The target is a bacterial malonate semialdehyde decarboxylase.

Target sequence: MTEGRSDKEIKNIMDTVQDCSVEAFSVPIRDRYQIVTEHKPGRMILLDTGLGFERSEEAIVIQVFTSPRATINKNKFYKLLSKKLQENCNLDPKDLLISVMTNTDVDWSFGFGETQYLSGELPKDDKS

Starting antibody Fv, with heavy (HC) and light (LC) chains each numbered sequentially: VH: QVQLQESGAEVMKPGASVKISCKATGYVFKRSAVEWMKQRPGGGLEYIGEIKPRRGKTYYNEKFKGKATFTADTSSNTAYMQLSSLTSEDSAVYYCARWEEEEEYWGQGTTLTVSS VL: DIELTQSPATLSVTPGDSVSLSCRASQSIRDYLHWYQQKSHEPPRLLIKYATELASGIPSRFSGSGSGTDFTLSINSVETEDFGMYFCGQSYRVQQTFGGGTKLEIK

Modelled complex:
């Protein structure tokens, strides 16, 4: 996101994203890993790919790394996040860009140089 | 040190309009909103809405749509609220407020009296 | 709109007493509940932010607890300067709302 949001606004964005992830993807509450990056003006170029709208400088990009998710759950996530960010944070729907990147259980190491999904310390999630 | 200075008390006739100012000192306007609240005598606080000064993006409580209009002048670090078609129900103290660095700062309040 | 219900409406106490004020939200607001003190002819003053965090310059006799829908402001050993109105407010939604207030008065 472009810099200049207050800590209050950023907290609400982060909490809203987590709530939507829990509802749409059924993730555990403690499965929360979020990094906010702020960019100086002019360091985010977000066009419309010809869809016919213009974003404001309040635009945010949500990048999600997750185990495979069904199309219906991804679509639910997009709709829910757009609605909740508007309700909670007054974010214009045109200013929300979402990209989901799918990986697998072996692609995660939560610490200690181990793969906790493979070791059995965490439950495997073939659909999540 | 953030301070919010509101314009002075106003006495107005029914049907008139008034413009209340809120000048920020101790910081430069950012993308964060300036919030406006109403407090009638003996009453609680009521949120009117907010304006983000940089691009003028607003949010209005439905009760105040058509009553309140927000503007801002970033060159003077000042936000404004105009109240139109005044009635006795508009008699109240009006506050501006802003969150900065996890603290909330309030203006001193502007008393509006609407009487014939 | 998220409604905030404060109770009691009035607390009459003697300096040195300990008190608790309640604020209940009509739906979950996580920890987005703030407590304010307002004395006569003054703007509200932030006491507690995000349910439990003491605002800058506020005495440690003030504390907050709760999350979700039920929140409590506690004042340990009330001092004479603590009398006045107390409001809760939520910022979970962009449509902010406030409780009706609790008056803390001398007995």
């Amino acid at each position: 996101m472009t810099e200049g949001r207050s800590d209050k606004e950023i907290k609400n964005i982060m909490d809203t994203v987590q709530d939507c992830s829990v509802e749409a993807f059924s993730v555990p509450i403690r499965d929360r890993y979020q990094i906010v990056t702020e960019h100086k003006p002019g360091r985010m170029i977000l066009l419309d790919t010809g869809l016919g709208f213009e974003r404001s400088e309040e635009a945010i990009v949500i990048q999600v790394f997750t185990s495979p998710r069904a199309t219906i759950n991804k679509n639910k996530f997009y709709k829910l996040l757009s609605k909740k960010l508007q309700e909670n944070c007054n974010l214009d729907p045109k200013d929300l860009l979402i990209s989901v990147m799918t990986n697998t259980d072996v692609d995660w190491s939560f610490g200690f140089g181990e793969t906790q999904y493979l070791s059995g310390e965490l439950p495997k999630d073939d659909k999540s | 040190q953030v301070q919010l200075q509101e314009s002075g008390a106003e006495v107005m006739k029914p049907g008139a309009s008034v413009k209340i100012s809120c000048k920020a000192t101790g910081y430069v306007f950012k993308r964060s909103a300036v919030e406006w609240m109403k407090q009638r005598p003996g009453g609680g606080l009521e949120y009117i809405g907010e304006i983000k000064p940089r691009r003028g993006k607003t949010y209005y409580n439905e009760k105040f749509k058509g009553k309140a209009t927000f503007t801002a002048d970033t060159s003077s670090n000042t936000a404004y609220m105009q109240l139109s078609s005044l009635t006795s129900e508009d008699s109240a103290v009006y506050y501006c407020a802003r969150w900065e660095e996890e603290e909330e700062y309030w203006g001193q309040g502007t008393t509006l009296t609407v009487s014939s | 709109d998220i409604e905030l219900t404060q109770s009691p409406a009035t607390l009459s106490v003697t300096p040195g007493d300990s008190v608790s004020l309640s604020c209940r939200a009509s739906q979950s607001i996580r920890d987005y509940l703030h407590w304010y003190q307002q004395k006569s002819h003054e703007p509200p003053r932030l006491l507690i932010k995000y349910a439990t965090e003491l605002a800058s310059g506020i005495p440690s006799r003030f504390s907050g607890s709760g999350s979700g829908t039920d929140f409590t402001l506690s004042i340990n050993s009330v001092e004479t300067e603590d009398f006045g109105m107390y409001f809760c407010g939520q910022s979970y939604r962009v449509q902010q709302t406030f409780g009706g207030g609790t008056k803390l008065e001398i007995k």

All structures and binding outcomes here are computed predictions rather than measurements.

What does HC R54K + LC Q96D do to affinity for the target? It leaves predicted affinity about the same. In CDR-H2, HC R54 forms a salt bridge with target E57 that lysine does not keep. In CDR-L3, LC Q96 only grazes target K8, and aspartate finds no lasting partner. Neither contact seems essential, and the starting design remains the running best.

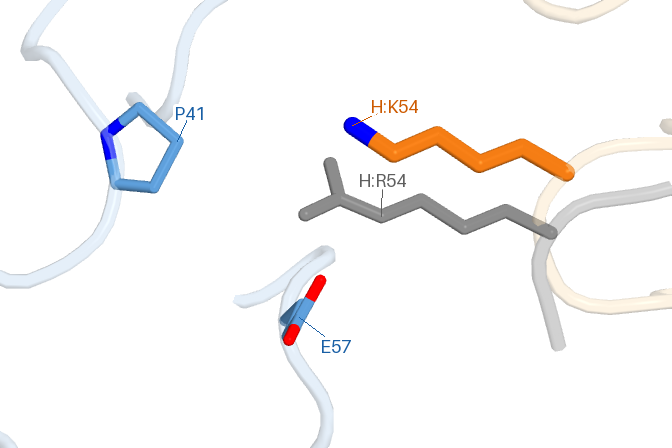
HC R54K near target P41 and E57, with the old side chain gray, the new one orange and target residues blue. Each close-up shows one of several predicted models, with close polar atoms joined by dashes; only those that persist from model to model count as bonds in the text.

Does HC K57H improve or worsen binding? It sharply worsens predicted binding. This CDR-H2 lysine lies against target E58, forms a salt bridge with it and hydrogen-bonds to the backbone of target N90. With histidine, the complex cannot be modelled reliably. A shorter, mostly uncharged side chain probably cannot serve both partners.

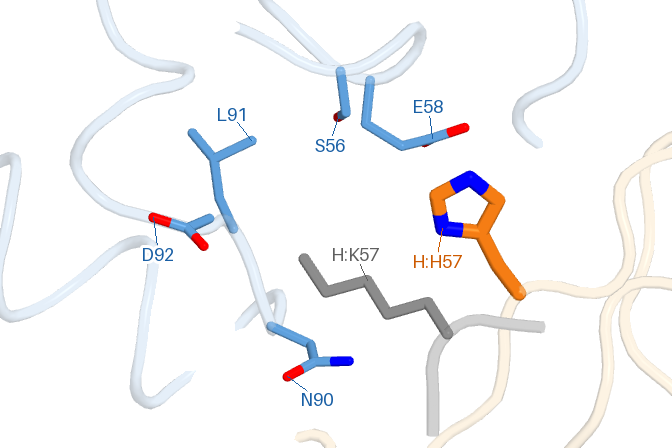
HC K57H beside target E58, N90 and D92.

Does HC Y59V improve binding to the target? No, predicted binding is much worse. The tyrosine, also in CDR-H2, rests against target N90, while the valine variant has no dependable placement. Valine may be too small to replace the ring's broad surface.

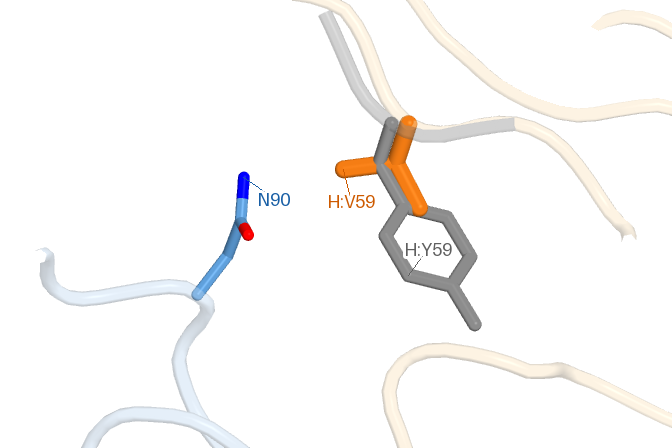
HC Y59V next to target N90.

Does LC R93L retain, exceed or fall short of the binding of the running best? It is predicted to fall short. This CDR-L3 arginine packs and pairs its charge with target E87 and hydrogen-bonds to target N88, although it also lies near the positive target K84. The leucine variant's structure is uncertain, but losing those polar bonds plausibly outweighs any relief from repulsion.

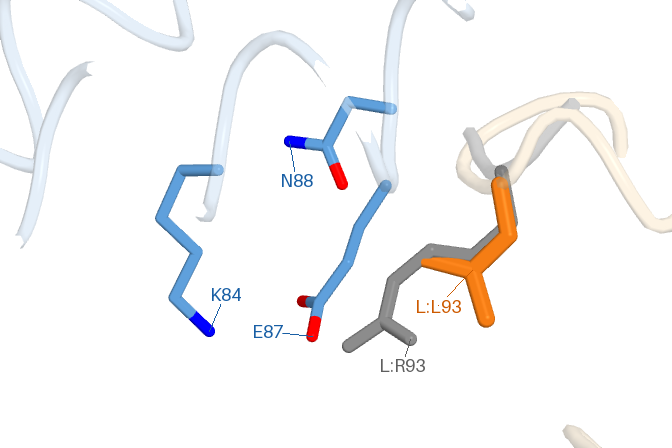
LC R93L with target K84, E87 and N88.

Up, down or flat: where does HC R55Y send binding? Flat, by prediction. The CDR-H2 arginine lies along target E57 and forms a salt bridge with it, whereas tyrosine leans on target E58. The new packing may offset the lost charge pair, but the substitution is not kept.

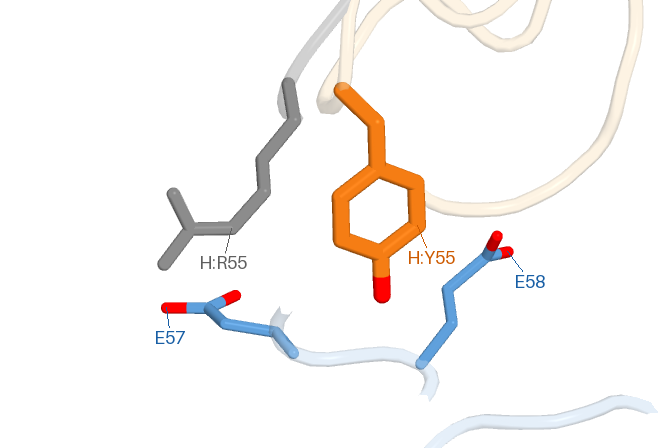
HC R55Y alongside target E57 and E58.

How does HC K30N change affinity? It raises predicted affinity, making this variant the running best. Neither lysine nor asparagine at this CDR-H1 position holds a steady contact with the target, so direct contacts do not explain the gain. Elsewhere, the backbone of HC T58 picks up a hydrogen bond to target N90, which suggests an indirect effect.

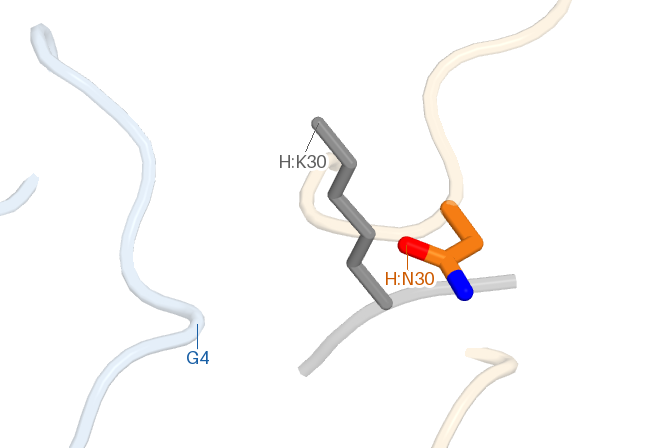
HC K30N near target G4.

What does HC R31S + LC R30K do to affinity? It greatly reduces predicted affinity. HC R31, in CDR-H1, lies across target G4, R5 and S6 and hydrogen-bonds to the target R5 backbone. LC R30, in CDR-L1, forms salt bridges with target D15 and D19, despite the like charge of target R32 nearby. The variant yields no trustworthy complex. Lysine may span two aspartates less well than arginine, but this step cannot separate the substitutions.

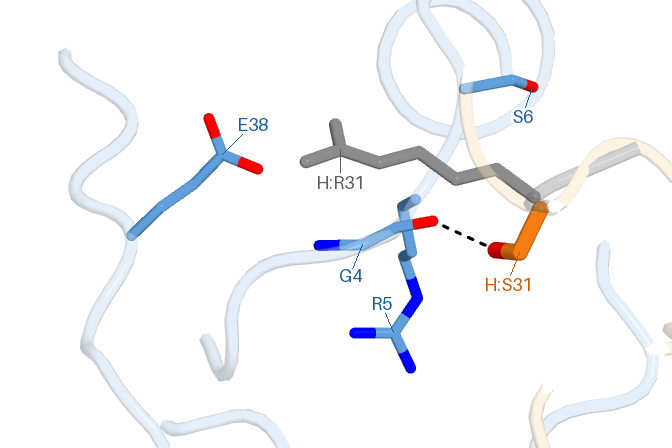
HC R31S beside target G4, R5 and S6.

Does HC R31A improve or worsen binding? Neither; the prediction looks neutral, and the running best stands. Alanine gives up the arginine's packing and hydrogen bond, only brushing target G4, S6 and E9, while LC R30 gains packing against target D19. Since a small residue is tolerated here, LC R30K becomes the likelier cause of the previous loss, though serine and alanine need not behave alike.

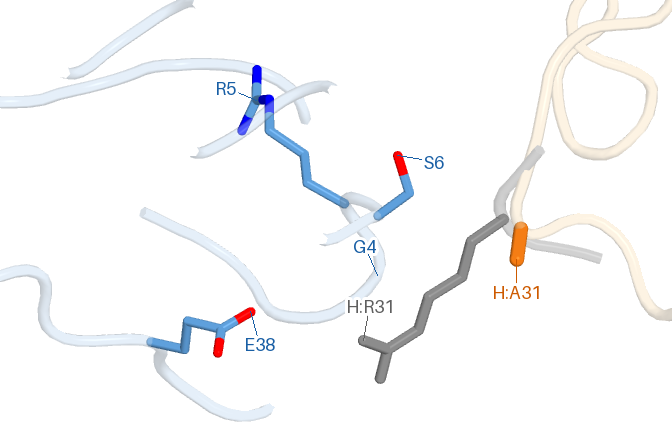
HC R31A with target G4, R5 and S6.

Does HC K57G + LC R30N improve binding? No, it makes predicted binding far worse, with no clear binding arrangement. The original residues supply salt bridges to two acidic sites, HC K57 to target E58 and LC R30 to target D15 and D19. Neutral replacements cannot make these pairs, although each one's share of the loss is unknown.

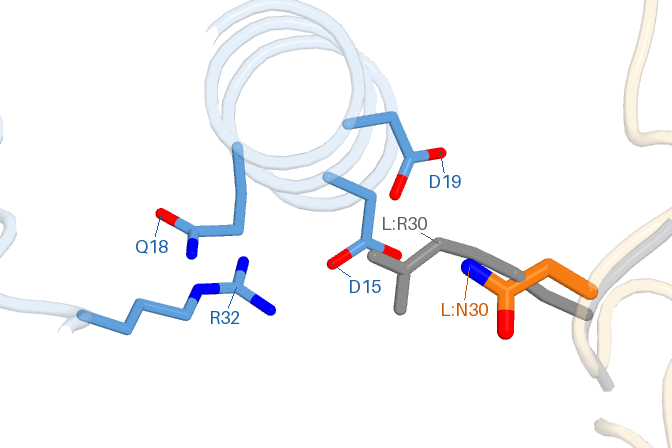
LC R30N among target D15, Q18, D19 and R32.

Does LC Y32L match, beat or trail the running best? It trails far behind in predicted binding. This CDR-L1 tyrosine hydrogen-bonds to K11, N12 and D15 on a target helix and packs against the latter two. The leucine variant cannot be placed with confidence, suggesting that hydrophobic bulk alone cannot replace a ring bearing a hydroxyl.

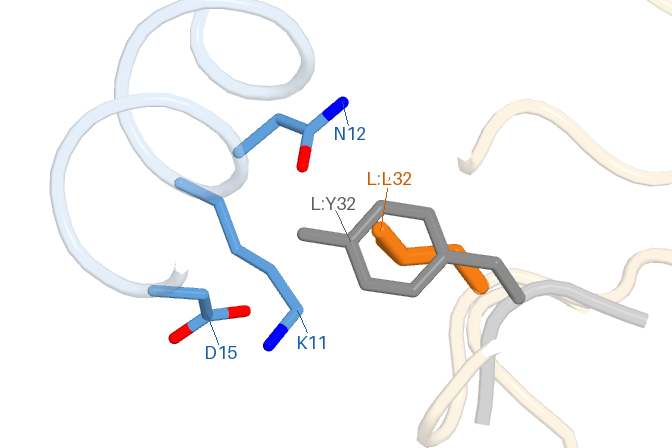
LC Y32L facing target K11, N12 and D15.

Is binding up, down or flat with HC T58H + HC Y59R? Down, steeply, in the prediction. These CDR-H2 neighbours both meet target N90, HC T58 through its backbone and HC Y59 through packing, and no reliable structure emerges after the change. Losing the tyrosine could be enough, given HC Y59V, but the histidine may also contribute.

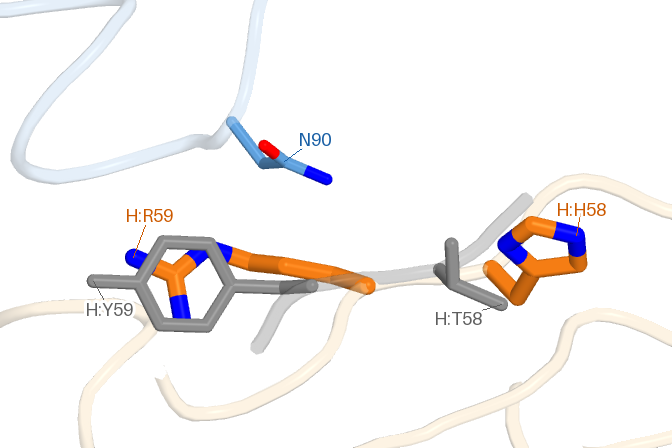
HC T58H + HC Y59R around target N90.

How does HC R31K change affinity? It raises predicted affinity and joins HC K30N in the running best. Lysine keeps the packing against target G4, R5 and S6 but drops the hydrogen bond to the target R5 backbone. The contacts offer no clear reason for the gain; perhaps its slimmer tip fits this loop more easily.

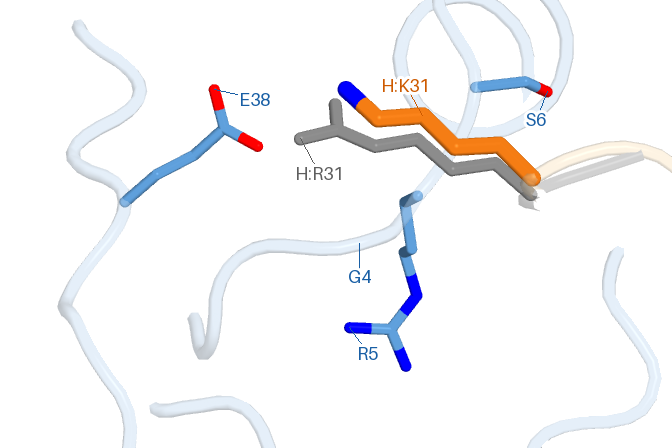
HC R31K next to target G4, R5 and S6.

What does LC Y92W + LC V94I do to affinity? It raises predicted affinity, and both CDR-L3 substitutions are carried forward. Tryptophan loses the tyrosine's hydrogen bond to target D19 but keeps its backbone bond to target N12. Its packing extends from target N88 alone to N12, D15, T16 and D19 as well. Isoleucine preserves valine's backbone bonds with target E87 and N88 and its contact with target N90. The larger ring's coverage is a plausible explanation, but neither substitution is tested alone.

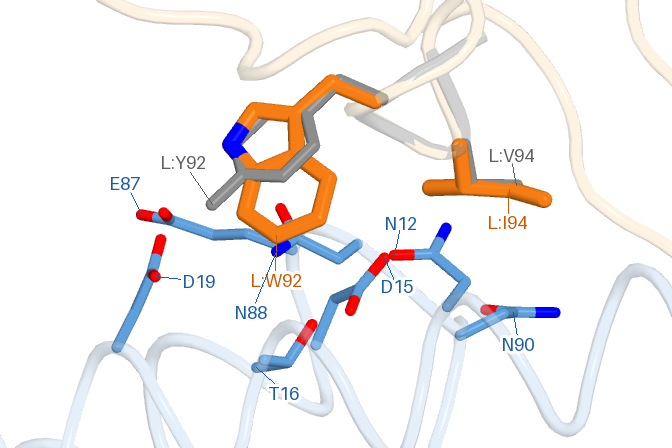
LC Y92W + LC V94I with target N12, D15, T16, D19, E87, N88 and N90.

Does LC Y32N improve or worsen binding? It worsens predicted binding. Tyrosine hydrogen-bonds with target K11, N12 and D15, whereas asparagine merely skims the first two. Elsewhere, HC R54 gains a hydrogen bond to the target E3 backbone, and HC E102 comes near the like-charged target D7. Together with LC Y32L, this suggests that the position needs both reach and polarity.

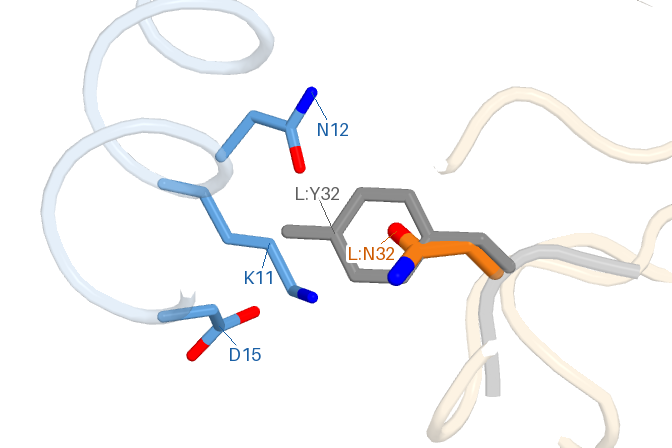
LC Y32N beside target K11, N12 and D15.

Does LC I94L improve binding? No, predicted binding becomes much worse. Leucine still touches target N90 and keeps the backbone bond with target E87, but loses the one with target N88. Hydrogen bonds also vanish between HC T58 and target N90, LC Y32 and target K11, and LC W92 and target N12. Valine and isoleucine both branch next to the backbone, which may hold the loop in a shape that the wider interface depends on.

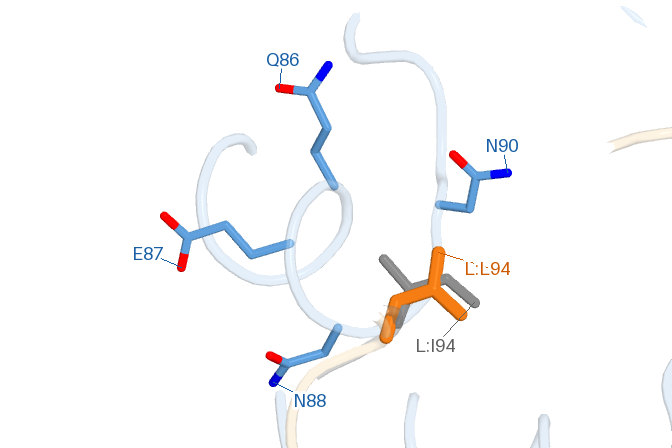
LC I94L near target Q86, E87, N88 and N90.

Does HC R54H retain, exceed or fall short of the binding of the running best? It is predicted to retain it, and is not adopted. By now the arginine only grazes target E3 and G4, and histidine makes no persistent contact, so there seems little to lose.

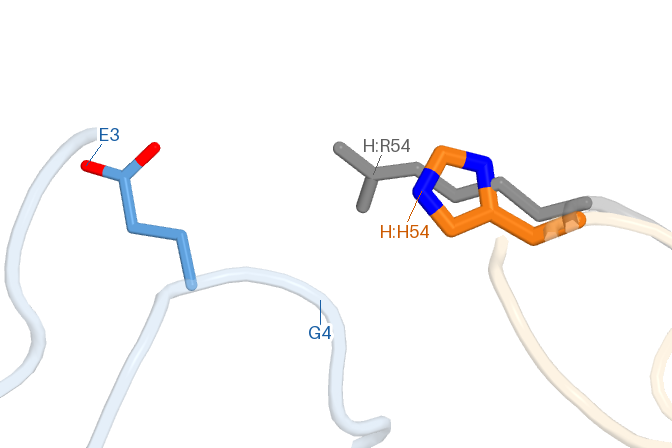
HC R54H with target E3 and G4.

The overall best design carries HC K30N + HC R31K + LC Y92W + LC V94I. Its predicted binding is far better than that of the starting design, and its interface is modelled with confidence.

Final sequence: VH: QVQLQESGAEVMKPGASVKISCKATGYVFNKSAVEWMKQRPGGGLEYIGEIKPRRGKTYYNEKFKGKATFTADTSSNTAYMQLSSLTSEDSAVYYCARWEEEEEYWGQGTTLTVSS VL: DIELTQSPATLSVTPGDSVSLSCRASQSIRDYLHWYQQKSHEPPRLLIKYATELASGIPSRFSGSGSGTDFTLSINSVETEDFGMYFCGQSWRIQQTFGGGTKLEIK

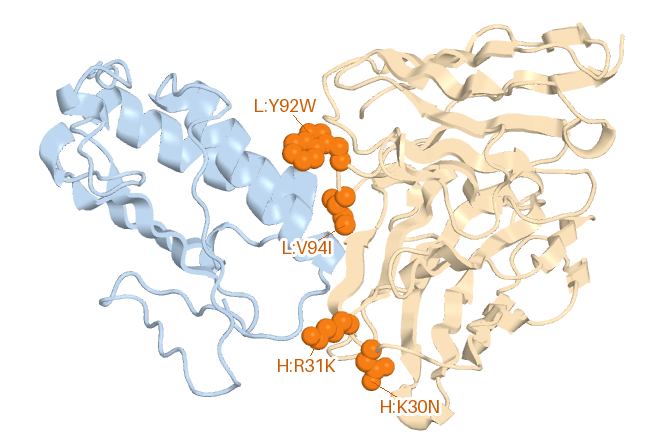
The whole final complex, with the target pale blue, the binder pale orange and side chains that differ from the start as orange spheres.

Against this target, the predictions favor positive side chains facing acidic ones: HC K57 at target E58, LC R93 at target E87 and, less certainly, LC R30 at target D15 and D19. They favor aromatic rings, with LC Y32 and LC W92 on the helix bearing target N12 and D15, and HC Y59 against target N90. They also prefer isoleucine or valine at LC 94, where the backbones pair, asparagine at HC 30 and lysine at HC 31.

HC 54 and HC 55 appear more forgiving. The changes to avoid, by these predictions, are neutralizing the key positive charges, replacing either tyrosine with a nonaromatic residue and putting leucine at LC 94.